User: Which surface of the target does this minibinder cover? The target is Syd, a SecY-interacting protein from Alteromonadaceae.

Target: MSVQIDDALKQFFTLKQDNQQWVEYDCEWTSPCVNKVDEAQGLCSWQPIQREQSVNLDNINQALSLELHPDVVAFYCSFFAPTLDAEFAGNQLNLIQAWNAQDFTILQENIIGHLLMKQKLKQAPTVFIAATDDDQYIISVDNQTGAVMLEMVGRNPQRQLADSLASFILQLS

Starting binder: MIEEEIMTKKEAKEFIKELIENAKSSFIASIYPGRGKSRRIWLNLVVDDKDDEQSVYQFVFDDRTDKAKVRKVR

Predicted starting complex, target first:
């Protein structure tokens, strides 16, 4: 696993914990991340849960005959954590993480679907890492270069936001 | 098709069925971005018509409402 991605995520999670950013709680969709539950507000505090180093996305590589960028693998396989609100250069986003094991399975299915869509549209492979407040745009990693891109759904990425995923995460507030 | 249209989830499902039925072939991909303030589910529908022209529709469903947004992307 990439130490740069692991360290960047730890810094980001610490920032969000220090800001006391609680998340939605659903007792039917719980997580090892859950700390304190506020049932009246439907919220919980949380902590990131470091996953075993054996966790990988090799099934995606096999299914699609491609190699996922190692930064993408580290980003999704290092922790269980909530998807959290963040800003990059003044723009709102939700940085995606797997909440629990079932969410990790759903995430893998969504990544496969996204990559298959890119293939069907004859577009270069990317992997999403964040949703934006504009439904037209996601933030993705270019699978060949590792650069973080602003991508309009159904199109090739339009603009580079950062040279690397670690650099992108370290700039989040 | 307009740039963006808001409809019910039922209307969106019926529209998806119509698009698939009229297409030569179709492909669906979805994104579930996980927990956040708004739990959006993005469903991207790619259709090829009888002339092999591709269209891409994005449907966005929000678990907290009975509404869906649809946009023809290309």
């Amino acid at each position: 696993m990439s130490v740069q991605i692991d360290d960047a995520l730890k810094q980001f999670f610490t920032l969000k914990q220090d800001n006391q950013q609680w998340v939605e709680y659903d007792c039917e969709w719980t997580s090892p991340c859950v700390n304190k539950v506020d049932e009246a507000q439907g919220l919980c505090s949380w902590q990131p849960i470091q996953r075993e180093q054996s966790v990988n996305l090799d099934n995606i590589n096999q299914a699609l005959s491609l190699e996922l960028h190692p930064d993408v693998v580290a980003f999704y396989c290092s922790f269980f954590a909530p998807t959290l609100d963040a800003e990059f250069a003044g723009n709102q986003l939700n940085l995606i993480q797997a909440w629990n094991a079932q969410d990790f399975t759903i995430l893998q299915e969504n990544i496969i679907g996204h990559l298959l869509m890119k293939q069907k549209l004859k577009q270069a492979p990317t992997v999403f890492i964040a949703a934006t407040d504009d439904d037209q745009y996601i933030i993705s990693v270019d699978n060949q270069t590792g650069a973080v891109m602003l991508e309009m759904v159904g199109r090739n990425p339009q603009r580079q936001l950062a040279d690397s995923l670690a650099s992108f995460i370290l700039q989040l507030s | 098709m307009i740039e963006e249209e808001i409809m019910t989830k039922k209307e969106a499902k019926e529209f998806i069925k119509e698009l698939i039925e009229n297409a030569k072939s179709s492909f669906i991909a979805s994104i579930y971005p996980g927990r956040g303030k708004s739990r959006r589910i993005w469903l991207n529908l790619v259709v090829d018509d009888k002339d092999d022209e591709q269209s891409v529709y994005q449907f966005v469903f929000d678990d907290r409402t009975d509404k869906a947004k649809v946009r023809k992307v290309r």

Advisor: The binder lays its strands across the Syd helix bearing Asn110, Met117 and Lys120, and reaches Syd's loops around Thr83 and Asp135. All structures and binding outcomes here are computed predictions, not measurements.

User: How does a binder with Phe27→Tyr, Trp42→Ala, Asn44→Trp and Val73→Phe compare with the start in affinity?

Advisor: Phe27 and Asn44 rest on Syd's Met117, Trp42 meets its Ile138, and the Val73 backbone bonds to its Arg155. The candidate is predicted to fall short. It has no reliable modelled placement, so contacts cannot show which substitution hurts.

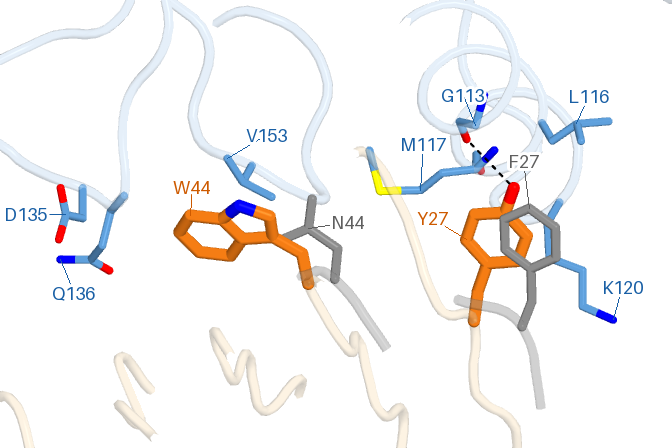
Phe27→Tyr and Asn44→Trp near Syd's Met117, Lys120 and Asp135, with old side chains gray, new ones orange and target residues blue. Here and below, any dashes link polar atoms that lie close in one sampled model; the text counts only contacts that most of the models share.

User: True or false: the Lys37→Ser candidate binds less tightly than the start.

Advisor: Lys37, in a binder loop, only grazes Syd's Glu24 and Asp85. False; it is predicted to bind more tightly, and becomes the working design. Serine hydrogen-bonds to Syd's Asp85 and pairs backbones with its Thr83, perhaps because a small side chain lets this loop settle closer.

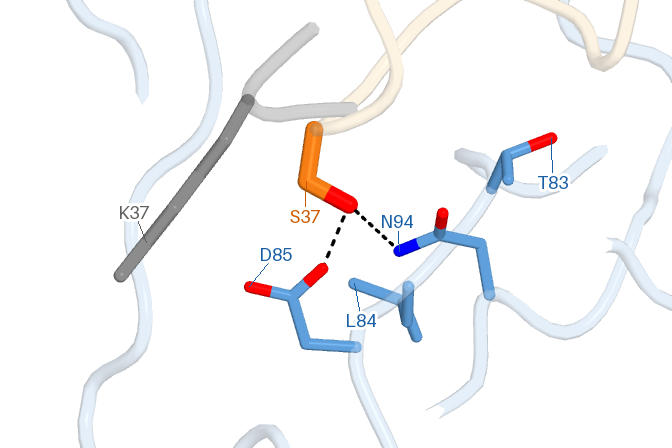
Lys37→Ser beside Syd's Thr83 and Asp85.

User: Estimate whether Arg35→Asn, Gln54→Asp, Lys69→Val and Arg71→Leu together improve, impair or maintain binding.

Advisor: Arg35 and Lys69 form salt bridges with Syd's Asp26 and Asp135, while Gln54 and Arg71 touch its Leu121 and Gln136. They likely impair it severely. No dependable complex emerges; losing three positive charges and adding a negative one may suit these acidic loops poorly.

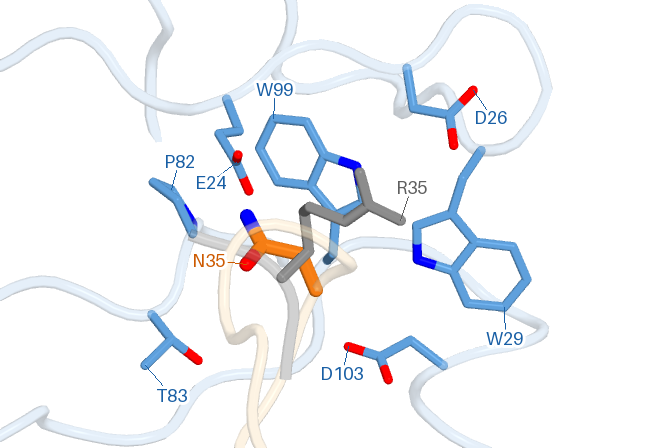
Arg35→Asn among Syd's Asp26, Trp29 and Trp99.

User: Would Ile2→Leu, Arg40→Lys, Gln58→Leu and Arg71→Lys be a gain or a loss?

Advisor: Arg40 and Gln58 bond to Syd's backbone at Thr132 and Asp135; Arg71 touches its Gln136, which Ile2 merely brushes. A predicted loss. Both bonds disappear, as do those from Tyr32 to Syd's Asn110 and Ser37 to its Thr83. That thinner network may be responsible, though no single substitution can be blamed.

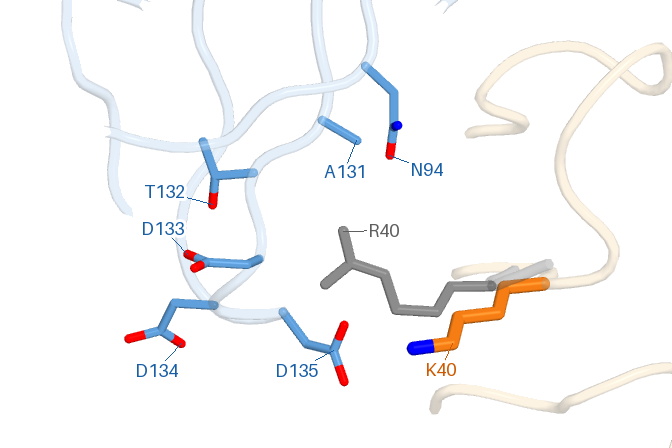
Arg40→Lys near Syd's Thr132 and Asp135.

User: Gln58→Glu: keep or toss, binding-wise?

Advisor: Gln58, on the fourth strand, touches Syd's Val153 and bonds to its Asp135 backbone. Toss; predicted binding worsens sharply, with no credible docked arrangement. Glutamate lacks the amide's hydrogen-bond donor and is probably repelled by that aspartate.

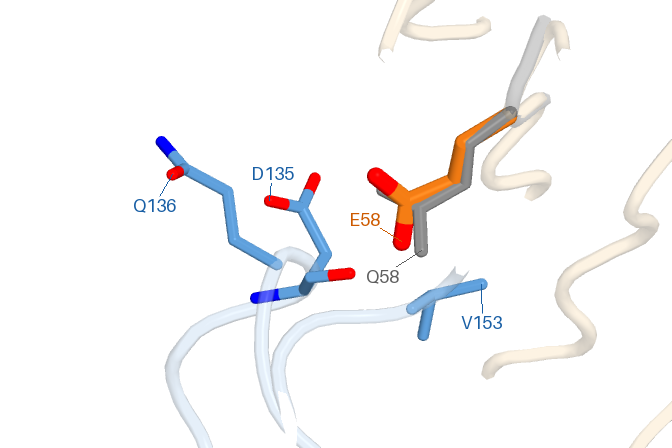
Gln58→Glu beside Syd's Asp135 and Val153.

User: How does Arg40→Lys alone compare with the working design?

Advisor: Arg40, on the third strand, bonds to Syd's Thr132 backbone and pairs with its Asp135. Predicted affinity matches closely, so arginine stays. Lysine keeps only the salt bridge, suggesting the backbone bond is dispensable.

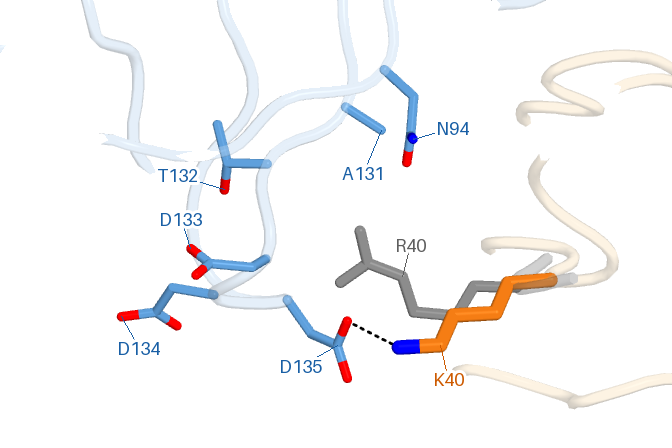
Arg40→Lys against Syd's loop around Asp135.

User: True or false: Pro33→Phe, Gly34→Pro, Ser37→Lys and Arg71→Lys together weaken binding.

Advisor: Pro33 and Ser37 bond to Syd's Thr83, Gly34 skims it, and Arg71 meets its Gln136. True, predicted binding is far weaker. The binder finds no convincing position; moving a proline and removing a flexible glycine may distort its loop.

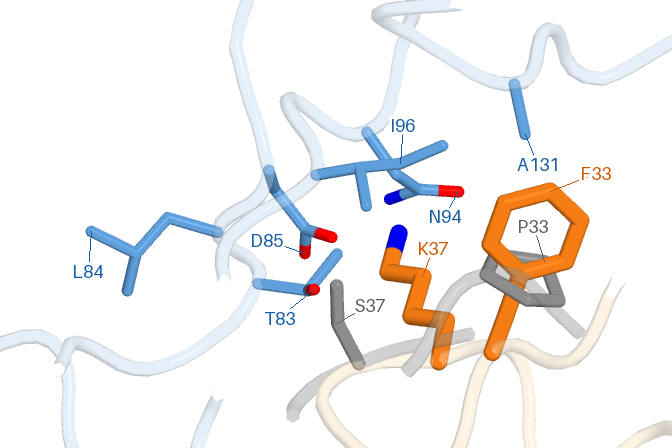
Ser37→Lys and Pro33→Phe near Syd's Thr83, Asp85 and Ile96.

User: Do Phe27→Leu and Ser30→Val improve, impair or maintain binding?

Advisor: On the second strand, Phe27 covers Syd's Gly113, Leu116, Met117 and Lys120, and the Ser30 backbone bonds to its Asn110. They likely improve it greatly, and both carry forward. Leu27 keeps those contacts except the glycine, while Val30 rests against Syd's Asn110. Leucine may fit the helix more comfortably, but the two effects are not separated.

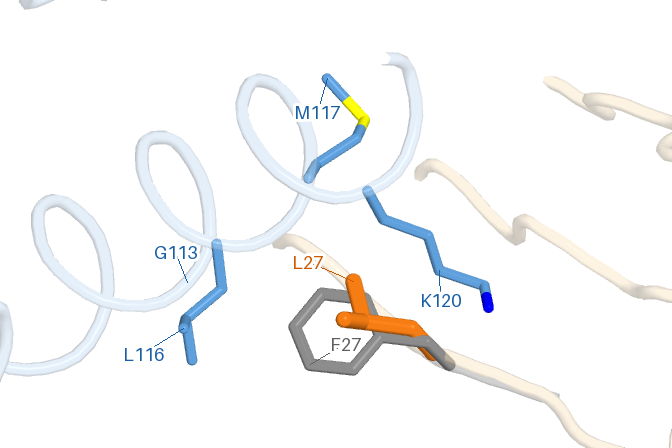
Phe27→Leu against Syd's Leu116, Met117 and Lys120.

User: Would Pro33→Val, Arg35→Gln, Ser37→Lys and Gln58→Leu be a gain or a loss?

Advisor: The first three all bond to Syd's Thr83, Arg35 also pairs with its Asp26, and Gln58 bonds to its Asp135 backbone. A predicted gain, so all four join the working design. Val33 meets Syd's Asn94 and Ala131, and Gln35 lies against its Pro82 and Trp99 while bonding to its Thr83 backbone. The Lys37 backbone bonds to Syd's Glu24, and Leu58 touches its Asp135 and Val153. The binder loop seems to reseat, so serine's earlier advantage may depend on its neighbours.

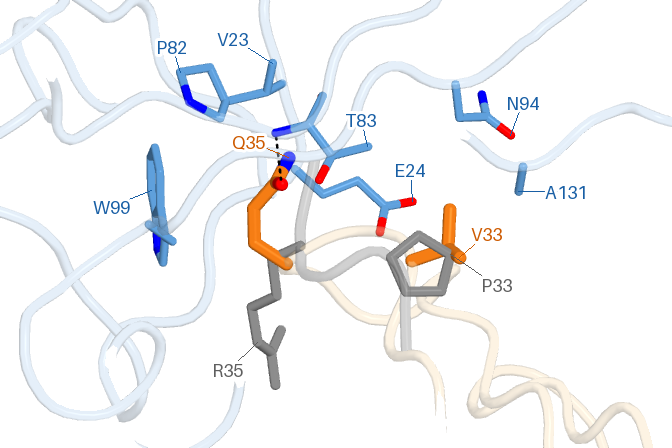
Arg35→Gln and Pro33→Val among Syd's Thr83, Asn94 and Trp99.

User: Leu27→Phe, Val30→Ser, Gln35→Arg and Leu58→Gln: keep or toss?

Advisor: Leu27 and Val30 hold Syd's helix, Gln35 its Thr83 loop, and Leu58 its Asp135. Toss; modelled binding worsens. These reversions restore several polar contacts, including the Gln58 bond, although Ser25 loses its bond to Syd's Lys120. The contacts do not clearly explain the decline.

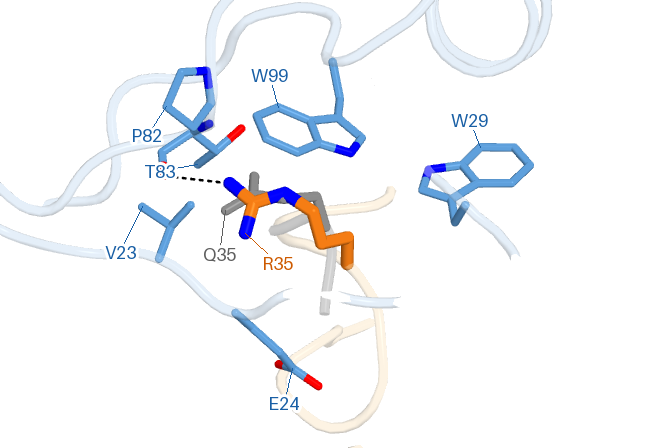
Gln35→Arg near Syd's Val23, Pro82 and Trp99.

User: How does a candidate with Ala29→Gln, Gln54→Glu, Lys69→Phe and Arg71→Ser compare?

Advisor: Ala29 sits over Syd's Gly113 and Met117; the others engage its Leu121, Asp135 and Gln136, respectively. Predicted affinity falls far short of the working design. Glu54, Phe69 and Ser71 hardly reach Syd, and the Lys69 salt bridge is gone. Gln29 adds contact with Syd's His114 but may crowd the helix.

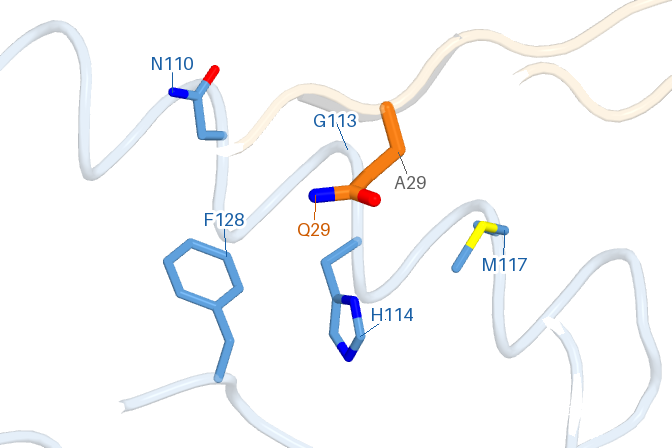
Ala29→Gln facing Syd's Gly113, His114 and Met117.

User: True or false: Val30→Ser with Val46→Phe loosens binding.

Advisor: The Val30 backbone bonds to Syd's Asn110, and Val46 touches its Met117, Lys120 and Leu121. False; predicted binding is roughly equal, and neither is adopted. Phe46 covers the same patch, Ser30 loses the bond, and one salt bridge replaces another elsewhere, so the effects may cancel.

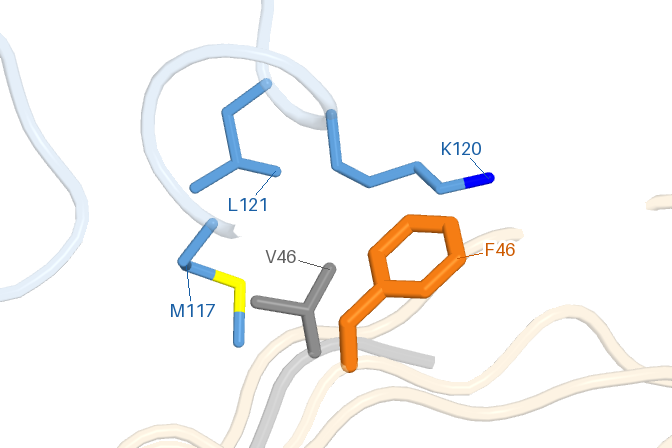
Val46→Phe over Syd's Met117, Lys120 and Leu121.

User: Estimate the effect of Ser25→Glu, Leu27→Tyr, Ala29→Gln and Tyr32→Met.

Advisor: These second-strand residues contact Syd's Lys120, Leu116, Gly113 and Ile106, respectively. The set likely impairs binding greatly. Glu25 gains a salt bridge with Syd's Lys120, but Tyr27 loses Syd's Leu116 and Met117, and Met32 makes only glancing contact. Bulk at binder positions 27 and 29 may spoil the strand's fit.

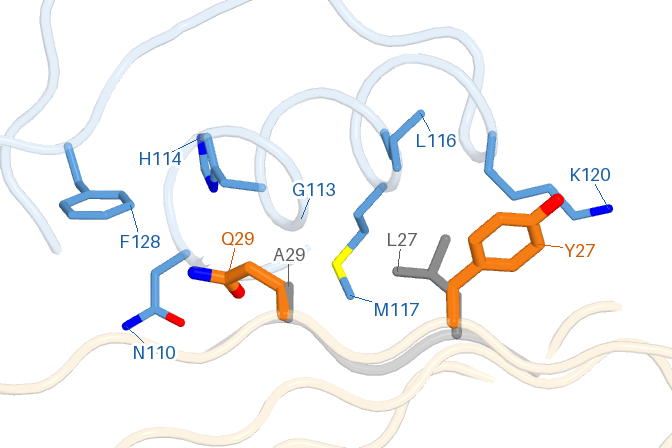
Ala29→Gln and Leu27→Tyr along Syd's Gly113, Met117 and Lys120.

User: Would Gln35→Arg alone be a gain or a loss?

Advisor: Gln35 touches Syd's Pro82 and Trp99 and bonds to its Thr83 backbone. A predicted loss. Arginine lies against Syd's Val23 and Trp99 without that bond, suggesting the shorter, neutral amide fits this site better.

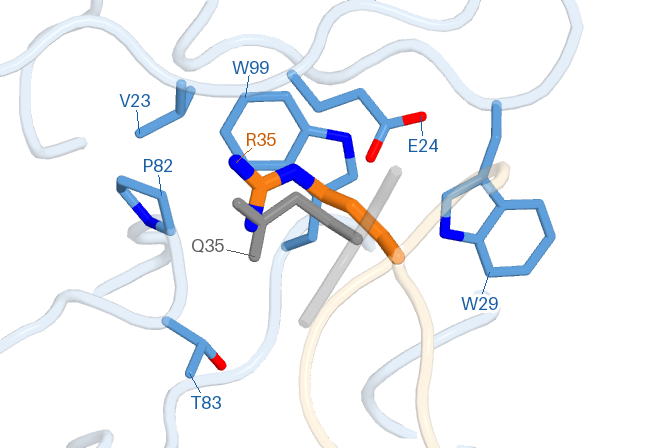
Gln35→Arg beside Syd's Val23, Thr83 and Trp99.

User: Arg40→Lys with Asp62→Glu: keep or toss?

Advisor: Arg40 now bonds to Syd's Asn94, while Asp62 has no lasting target contact. Either; predicted binding is about unchanged, and the working design stands. Neither new residue engages Syd consistently, so that bond probably contributes little.

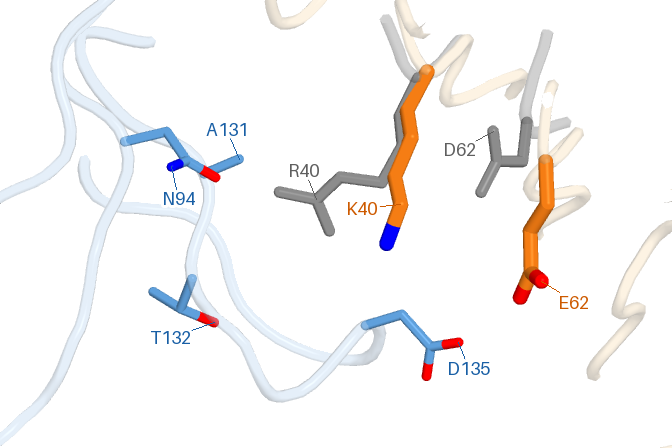
Arg40→Lys and Asp62→Glu, with Syd's Asn94 and Asp135.

User: How does a candidate with Ile2→Asn, Glu3→Gly, Ser25→Asp and Trp42→Leu compare?

Advisor: Ile2 and Glu3 make no persistent contact, Ser25 bonds to Syd's Lys120, and Trp42 spreads over a patch including its Ala131, Tyr137 and Ile138. The candidate is predicted to outperform the working design and replaces it. Asp25 forms a salt bridge with Syd's Lys120 and Arg40 regains one with its Asp135, while Leu42 scarcely touches the target. Charge pairing may outweigh the lost packing, though no substitution is tested alone.

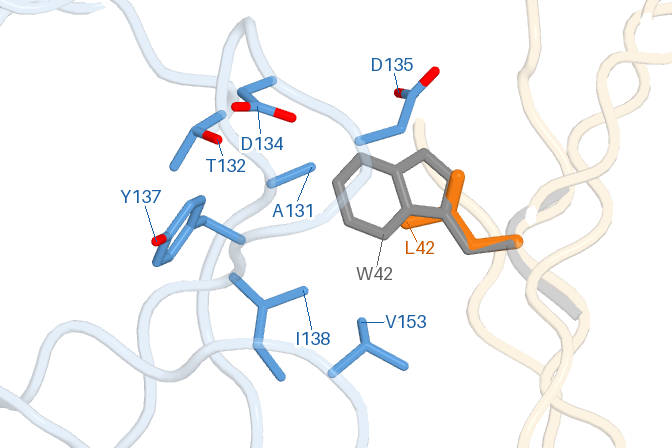
Trp42→Leu near Syd's Ala131, Asp135 and Ile138.

User: True or false: the Tyr32→Thr candidate binds less tightly.

Advisor: Tyr32 leans on Syd's Ile106. False; expected binding is roughly equal, and tyrosine stays. Threonine gives up that contact while Val30 settles against Syd's Asn110, possibly compensating.

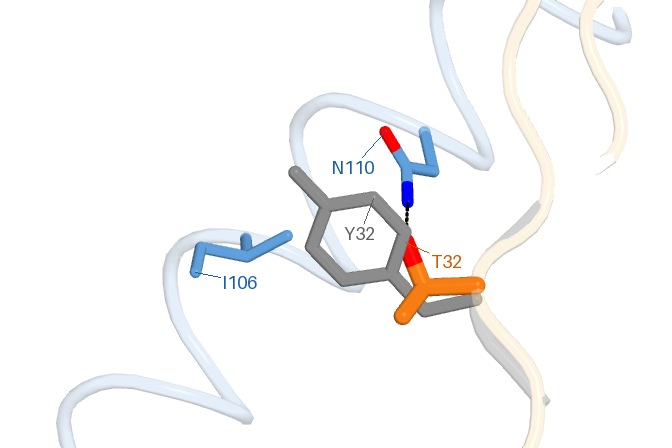
Tyr32→Thr beside Syd's Ile106 and Asn110.

User: Which design is best overall, and what does Syd want from a binder?

Advisor: The best is the working design, predicted to bind far better than the start. It carries Ile2→Asn, Glu3→Gly, Ser25→Asp, Phe27→Leu, Ser30→Val, Pro33→Val, Arg35→Gln, Trp42→Leu and Gln58→Leu.

Final binder: MNGEEIMTKKEAKEFIKELIENAKDSLIAVIYVGQGKSRRILLNLVVDDKDDEQSVYLFVFDDRTDKAKVRKVR

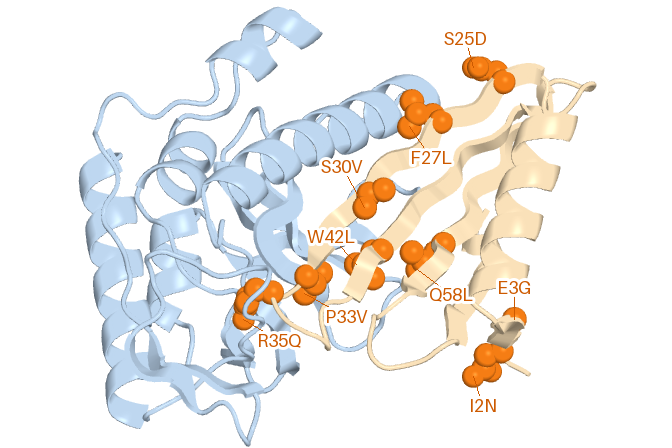
The final complex, with Syd pale blue, the binder pale orange and side chains that differ from the start as orange spheres.

The predictions favor a compact nonpolar face against Syd's helix: leucine at binder position 27, alanine at 29 and a hydrophobic residue at 46, flanked by Asp25 and Asp48 pairing with Syd's Lys120. In the final binder loop they favor glutamine over arginine at 35, reaching Syd's Thr83 backbone. Around Syd's Asp135, they favor a neutral residue at binder position 58 and positive charges at 40 and 69. Binder positions 32 and 42 appear not to need aromatic rings.

The clearest thing to avoid is glutamate at binder position 58. Tyrosine at 27, glutamine at 29, proline at 34 and loss of Lys69 also appear only in poorer candidates, but always alongside other substitutions, so those warnings are less certain.